# An antibody Fv against an integrase DNA-binding domain

The target was a bacterial integrase DNA-binding domain-containing protein, possibly a single domain of it. Its binding site spanned a helix, a stretch of β-sheet and the adjoining loops.

Target sequence: MLLQVARTTKPLTNIEVKQAKPKAKEFNLSDGDGLSLKVKPNSSKLWFFNYYRPHSKKRANLSFGSFPEIPLAQARSKRLDARGF

Starting Fv: VH: EVQLVESGGDLVKPGGSLKLSCAASGFTFSKRWMSWVRQTPDKRLEWVATISKLSTLIYYPDSVKGRFTISRDNAKNTLYLQMSSLKSEDSAMYYCARIKYWPFLPFDYWGQGTLVTVSA VL: DIVMTQSPSSLTVTAGEKVTMSCTSSQSLYSSDQDDELLTWYQQKPGQPPKVLIYWADIRDSGVPDRFTGSGSGTDFTLTISSVQAEDLAVYYCQNINIYRVTFGGGTKLELK

Modelled complex:
Amino acid sequence: MLLQVARTTKPLTNIEVKQAKPKAKEFNLSDGDGLSLKVKPNSSKLWFFNYYRPHSKKRANLSFGSFPEIPLAQARSKRLDARGF
Amino acid sequence: EVQLVESGGDLVKPGGSLKLSCAASGFTFSKRWMSWVRQTPDKRLEWVATISKLSTLIYYPDSVKGRFTISRDNAKNTLYLQMSSLKSEDSAMYYCARIKYWPFLPFDYWGQGTLVTVSA
Amino acid sequence: DIVMTQSPSSLTVTAGEKVTMSCTSSQSLYSSDQDDELLTWYQQKPGQPPKVLIYWADIRDSGVPDRFTGSGSGTDFTLTISSVQAEDLAVYYCQNINIYRVTFGGGTKLELK
């Protein structure tokens, strides 16, 4: 097991993901444990998994795809798959 | 010691299908991302497919997307490549490759390959 | 796709000489998402599969001799062998390791006189 991002924030709900509105600047909604939804000004909603790189203490991201093509439950399954590096 | 042993390479006609297998041993297969990479007769290397530990993240180049399917059986420590609609440009030595301990790292172990020839 | 171009296609040197070979990419290999250069060098000896030498442009893989050095950034990368040994006869490939669009260079064949 390489690196694990641990976070104890409130998980997202399907409603929060679906109803997230774009703003002038992009922002992230966190589901905890490295999973977040990036909401871009153009309305795009993109799933990212944030982790620590094993050779440095820097954080990095792995893309899981777009909402709604990838719903929250599926993004969480991808997080489980990607976790434990 | 790590081993990756490919099998299933054969001579097939254009439009045909073939399924490759890769038997893994000497490491925890279920904890590693895996890929297929091919080497064409002119010695060029071409990436073919990548699959995550639990098969929820799968990637293909455009040249094979829709024709090839990568899969794995973690209970059997086996990686697969189902190929369909085969073309002459798919002729190559097909390697099973293991990705180092996370997805943006190199292929740190390669098998010896299995030969696929697509010819009329 | 990112096109990887290696030069020269082959070279012949005397044992003990310093060798330099280049790899250029059609687009930058720096990934802000990974905060690193997504470039790997492989060595393929005759009759064998490729073996990792250098990853992330300049990190030697475990067990790779110190004579192998990777350098470069952006679109221009170099593999250097400070003193070539007989066992270094191989084709050397560079690779873009962007998991979404993995591509390889055409290779540089190293031969000894």

Every structure and binding effect described here was computed rather than measured. HC and LC denote the antibody's heavy and light chains, each numbered sequentially.

In the starting model, HC CDR2 gathered hydrogen bonds around target D81 on the helix. HC CDR3 lay against target Y51, P54, L62 and F85, while acidic residues of LC CDR1 paired with target R53 and K58.

## 1. HC P103F and LC D35S

Together, HC P103F and LC D35S improved predicted binding. HC P103 had rested on target F85, whereas the phenylalanine lay against target Y51 and L62. LC S35 gave up the aspartate's salt bridge to target K58. Better hydrophobic coverage may have outweighed that loss, although this candidate could not separate the two effects. It became the running best.

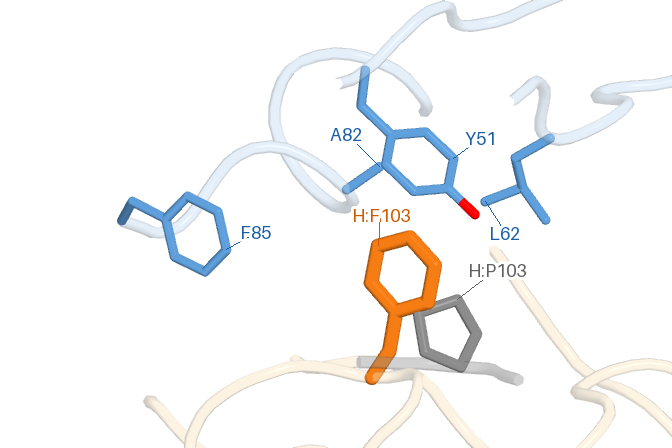
HC P103F, with the old side chain gray, the new one orange and target Y51, L62, A82 and F85 blue. Throughout, dashed lines are the polar contacts of just the one model drawn; a bond that most other predictions lack is treated as absent in the text.

## 2. LC D36N

LC D36N reduced predicted binding. The aspartate had formed a salt bridge with target R53 and a hydrogen bond to target S56; asparagine only grazed the arginine. Since the two side chains are similar in size, the missing charge was the likely cause.

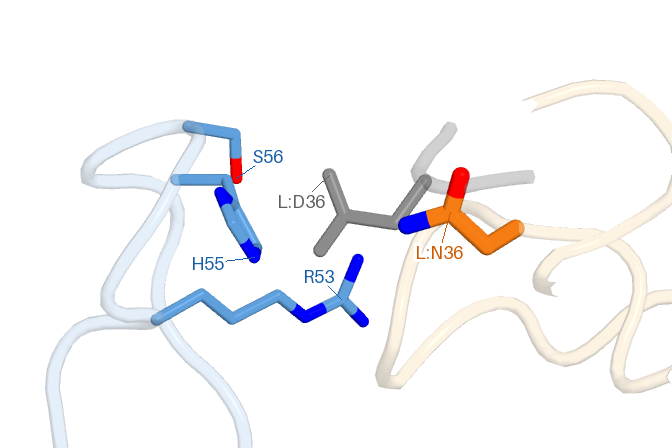
LC D36N beside target R53, H55 and S56.

## 3. HC L57Y

HC L57Y was expected to hurt binding greatly. Leucine had nestled against target F64, K78 and A82, but the tyrosine candidate could not be placed reliably on the target. A larger, hydroxyl-bearing ring may not have fitted, though no dependable contacts were available to confirm this.

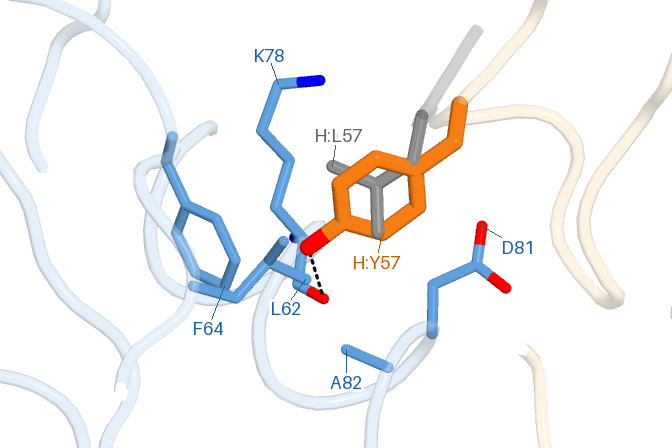
HC L57Y among target L62, F64, K78, D81 and A82.

## 4. HC F103N

With HC F103N, predicted binding was reduced. Asparagine scarcely reached target Y51 and L62, which the phenyl ring had covered. A small polar amide was probably a poor partner for these aromatic and aliphatic surfaces, and new hydrogen bonds from LC CDR1 did not make up the difference.

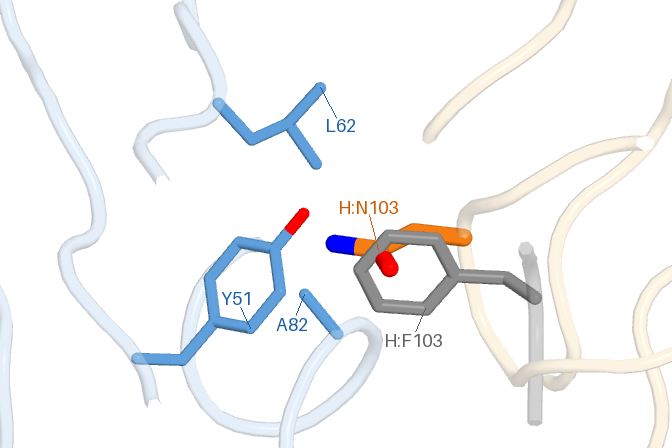
HC F103N facing target Y51, L62 and A82.

## 5. HC S52K

HC S52K sharply reduced predicted binding. Serine had hydrogen-bonded to target D81, while lysine left the binding orientation uncertain. A positive charge near an aspartate can be favorable, but the long side chain probably lacked room in a loop wrapped so closely around its partner.

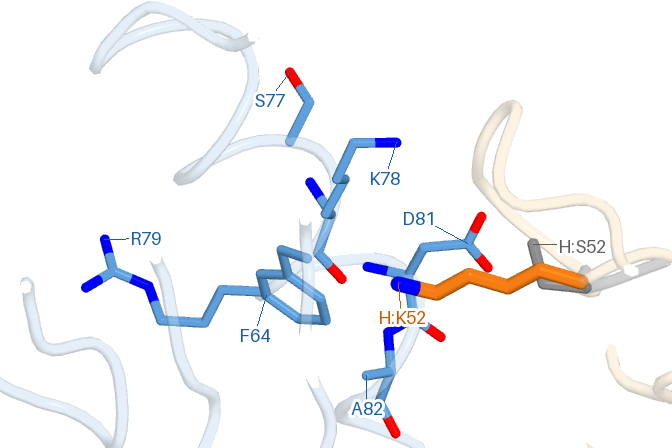
HC S52K laid onto the earlier design's pose, near target F64, S77, K78 and D81.

## 6. LC D36S

The replacement LC D36S was expected to hurt binding. Serine made a hydrogen bond to target R53, but lost the salt bridge and the contacts with target S56. Both neutral replacements had now fallen short, suggesting that this position needed a negative charge as well as polarity.

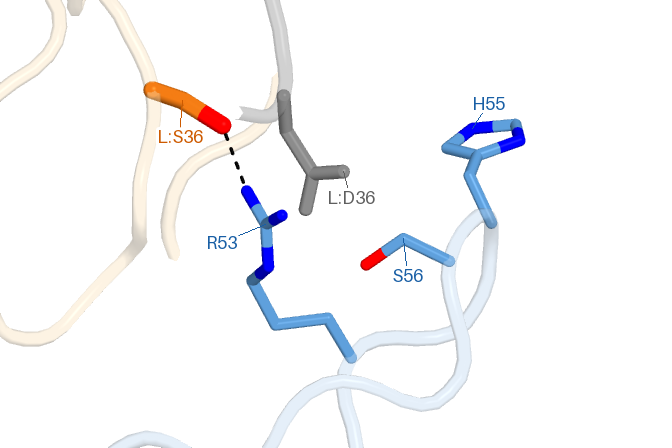
LC D36S with target R53, H55 and S56.

## 7. HC W102N and HC L105S

Predicted binding improved when HC W102N was combined with HC L105S. The tryptophan had leaned on target P54 and F85, whereas asparagine made no lasting contact; HC position 105 had none before or after. Nearby, HC Y101 settled against target P54, and HC F104 shifted from target Y51 to L62 while its backbone gained a hydrogen bond to target R53.

A rearranged loop may explain the gain, which could not be assigned to either replacement alone. Both were carried forward.

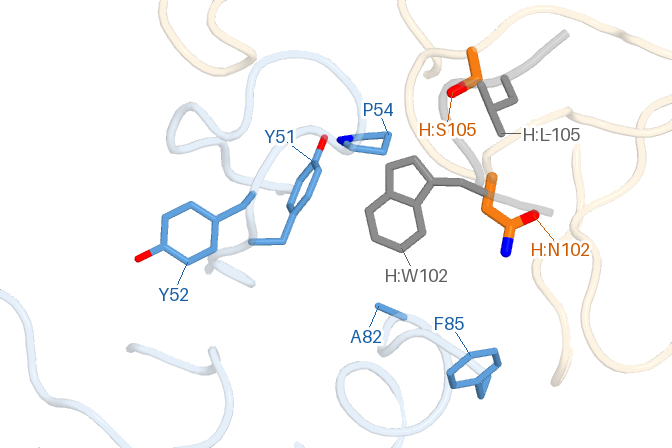
HC W102N and HC L105S, shown with target Y51, Y52, P54, A82 and F85.

## 8. HC W33F

HC W33F left predicted binding essentially unchanged. Tryptophan had only brushed target L62 and D81, and phenylalanine brushed D81 alone. With so little contact at stake, ring size seemed to matter little. The running best kept its tryptophan.

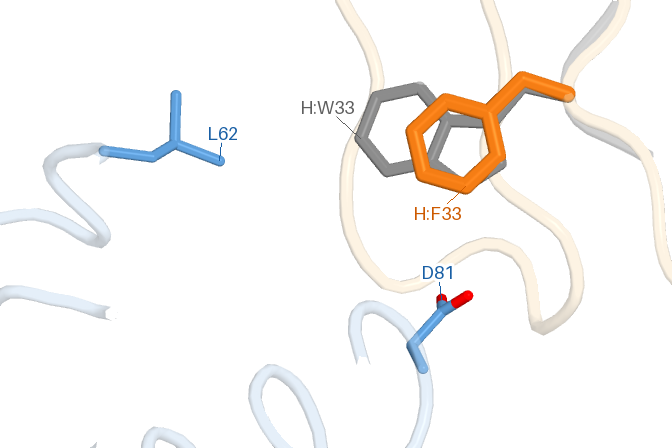
HC W33F near target L62 and D81.

## 9. HC K53R

HC K53R was expected to help binding. Lysine had hydrogen-bonded to the backbone of target D81 and R83. Arginine bonded instead to the backbone of target L80 and D81, kept the other D81 contacts and added packing against target G84. Its flat guanidinium group, rich in hydrogen-bond donors, plausibly suited the exposed carbonyls near the end of the helix. This candidate became the running best.

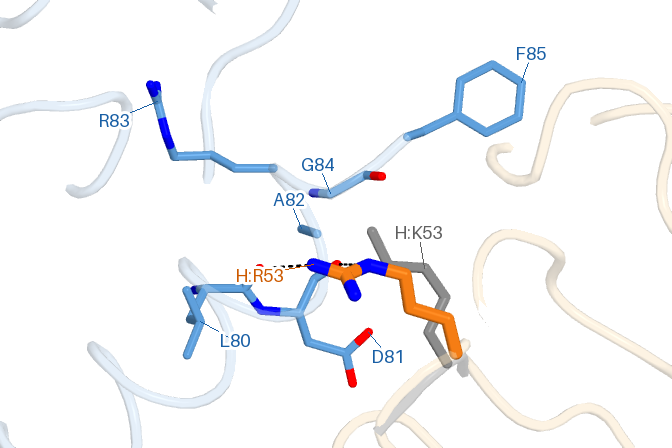
HC K53R alongside target residues L80 through F85.

## 10. LC V102I

Predicted binding was about the same after LC V102I. Neither side chain made a persistent contact with the target, so the extra methylene apparently had little to offer. The replacement was not retained.

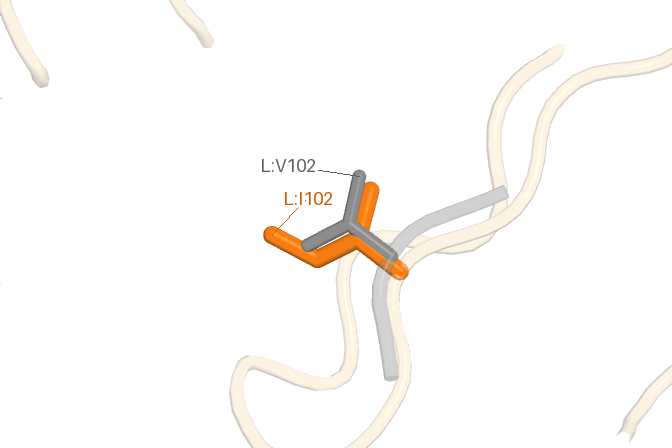
LC V102I, with no target residue close enough to be drawn.

## 11. HC Y59W and LC D33T

Pairing HC Y59W with LC D33T left predicted binding effectively unchanged. Tryptophan pressed against target L62, which tyrosine had only skimmed. LC T33 preserved the backbone-to-backbone hydrogen bond with target N61 but lost the aspartate's other contacts there. A gain and a loss may have cancelled, or both may have been negligible. Neither replacement was kept.

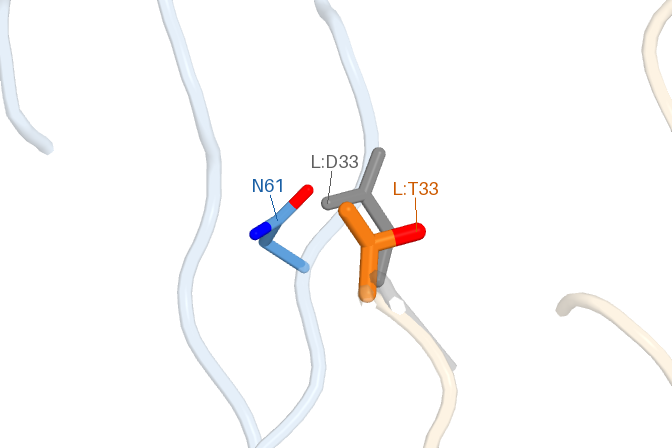
LC D33T next to target N61.

## 12. HC L54Y

HC L54Y greatly reduced predicted binding. Like leucine, tyrosine lay on target L80 and D81, with its backbone hydrogen-bonded to D81. The neighboring HC R53 lost its packing against target D81, but the contacts did not explain so large a penalty.

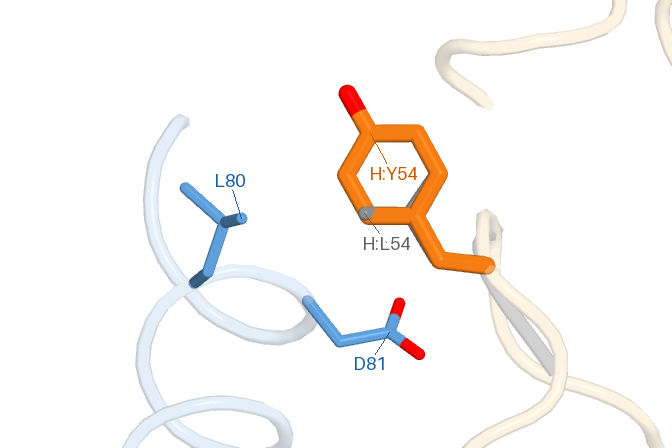
HC L54Y beside target L80 and D81.

## 13. HC F103R

The HC F103R candidate showed reduced predicted binding. Arginine still touched target L62 but lost the ring's packing with target Y51 and A82, and the backbone at HC positions 103 and 104 no longer bonded to target R53. Together with the asparagine result, this suggested that the patch preferred a hydrophobic ring to a polar side chain, whether short or long.

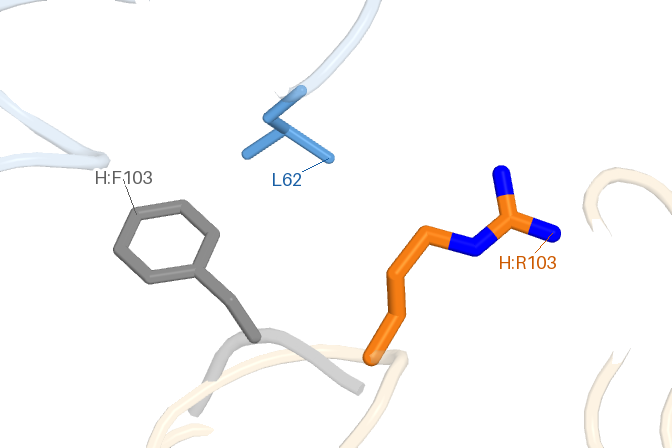
HC F103R and target L62, with the old binder laid onto the new pose.

## 14. HC Y101M and LC Q34H

HC Y101M and LC Q34H together were expected to hurt binding severely. Methionine gave up the tyrosine's packing on target P54 and F85 for a glancing contact with target H55. Histidine kept a hydrogen bond to the backbone of target N61 and lay against target A60 and N61, but lost the glutamine's bond to target Y51. Backbone bonds from HC CDR3 to target R53 also disappeared, although LC H34 gained one. Either replacement, or both, could have been responsible.

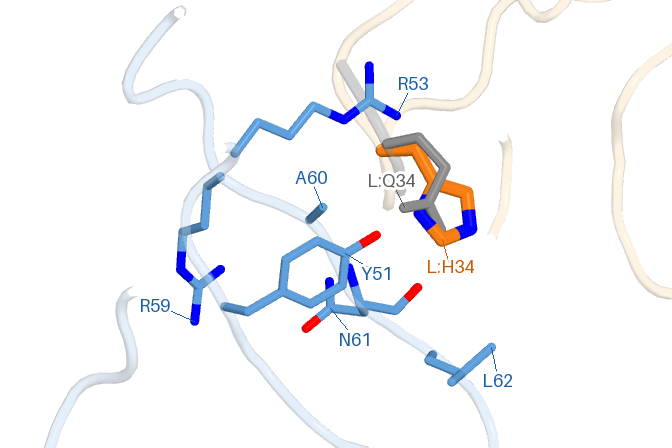
LC Q34H among target Y51, R53, A60 and N61.

## 15. HC L54T

Predicted binding was much reduced by HC L54T. Threonine added a hydrogen bond to target D81 but lost the leucine's contact with target L80, and the backbones of HC R53 and HC S55 stopped bonding to target D81. The short, β-branched side chain may have distorted the loop, costing more than its hydroxyl supplied.

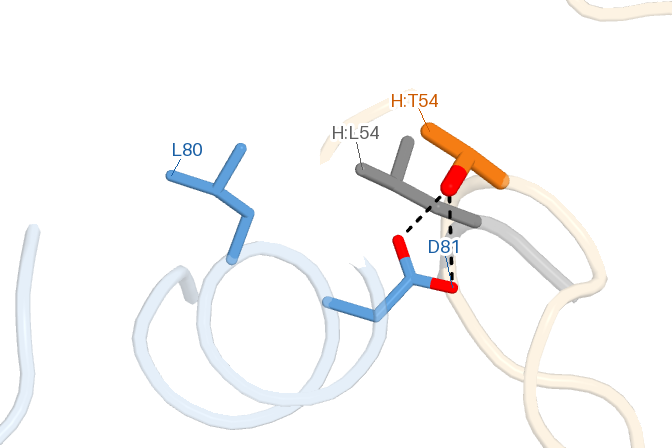
HC L54T with target L80 and D81.

## 16. LC I97D

LC I97D improved predicted binding. Neither residue maintained contact with the target, and HC F103 lost its packing on target A82 and its backbone bond to target R53. The contacts therefore did not explain the gain, though an indirect effect on loop shape or on attraction to the basic target was possible. The replacement was carried forward.

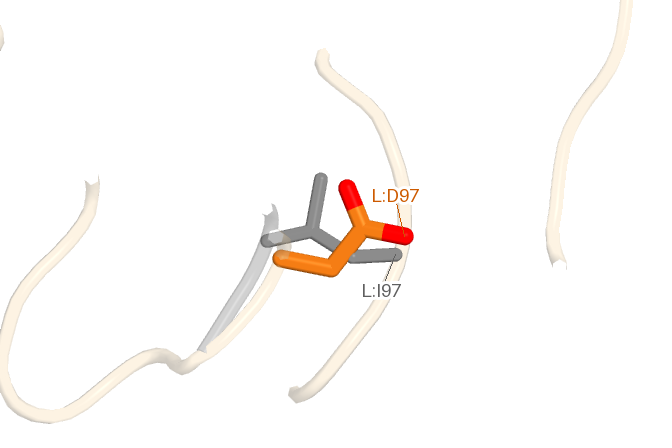
LC I97D, with no target residue near enough to appear.

## What the target wanted from a binder

Candidate 16 was the best overall, with predicted binding far better than that of the starting Fv and a confidently modelled interface. It carried HC K53R, W102N, P103F and L105S, together with LC D35S and I97D.

Final Fv: VH: EVQLVESGGDLVKPGGSLKLSCAASGFTFSKRWMSWVRQTPDKRLEWVATISRLSTLIYYPDSVKGRFTISRDNAKNTLYLQMSSLKSEDSAMYYCARIKYNFFSPFDYWGQGTLVTVSA VL: DIVMTQSPSSLTVTAGEKVTMSCTSSQSLYSSDQSDELLTWYQQKPGQPPKVLIYWADIRDSGVPDRFTGSGSGTDFTLTISSVQAEDLAVYYCQNDNIYRVTFGGGTKLELK

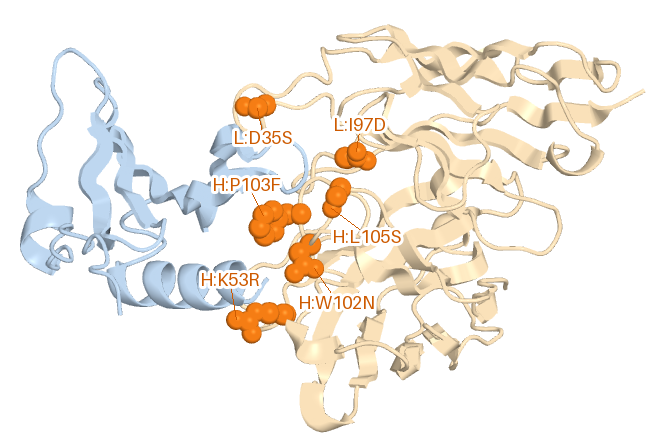
The final complex, with the target pale blue, the binder pale orange and side chains that differ from the start as orange spheres.

At the helix, the predictions favored a close-fitting HC CDR2 around target D81. This loop offered small hydroxyl side chains at HC 52 and 56, arginine at HC 53 for the target backbone, and leucines at HC 54 and 57 against target L80 and F64, respectively. On the sheet, they favored a hydrophobic ring at HC 103 over target Y51 and L62, and a carboxylate at LC 36 opposite target R53. HC Y101 on target P54 and LC Q34 bonded to target Y51 also appeared worth preserving, though they were tested only together.

The predictions argued most strongly against lysine at HC 52, tyrosine at HC 54 or 57, threonine at HC 54, and the pairing of HC Y101M with LC Q34H. They also disfavored polar residues at HC 103 and neutral ones at LC 36.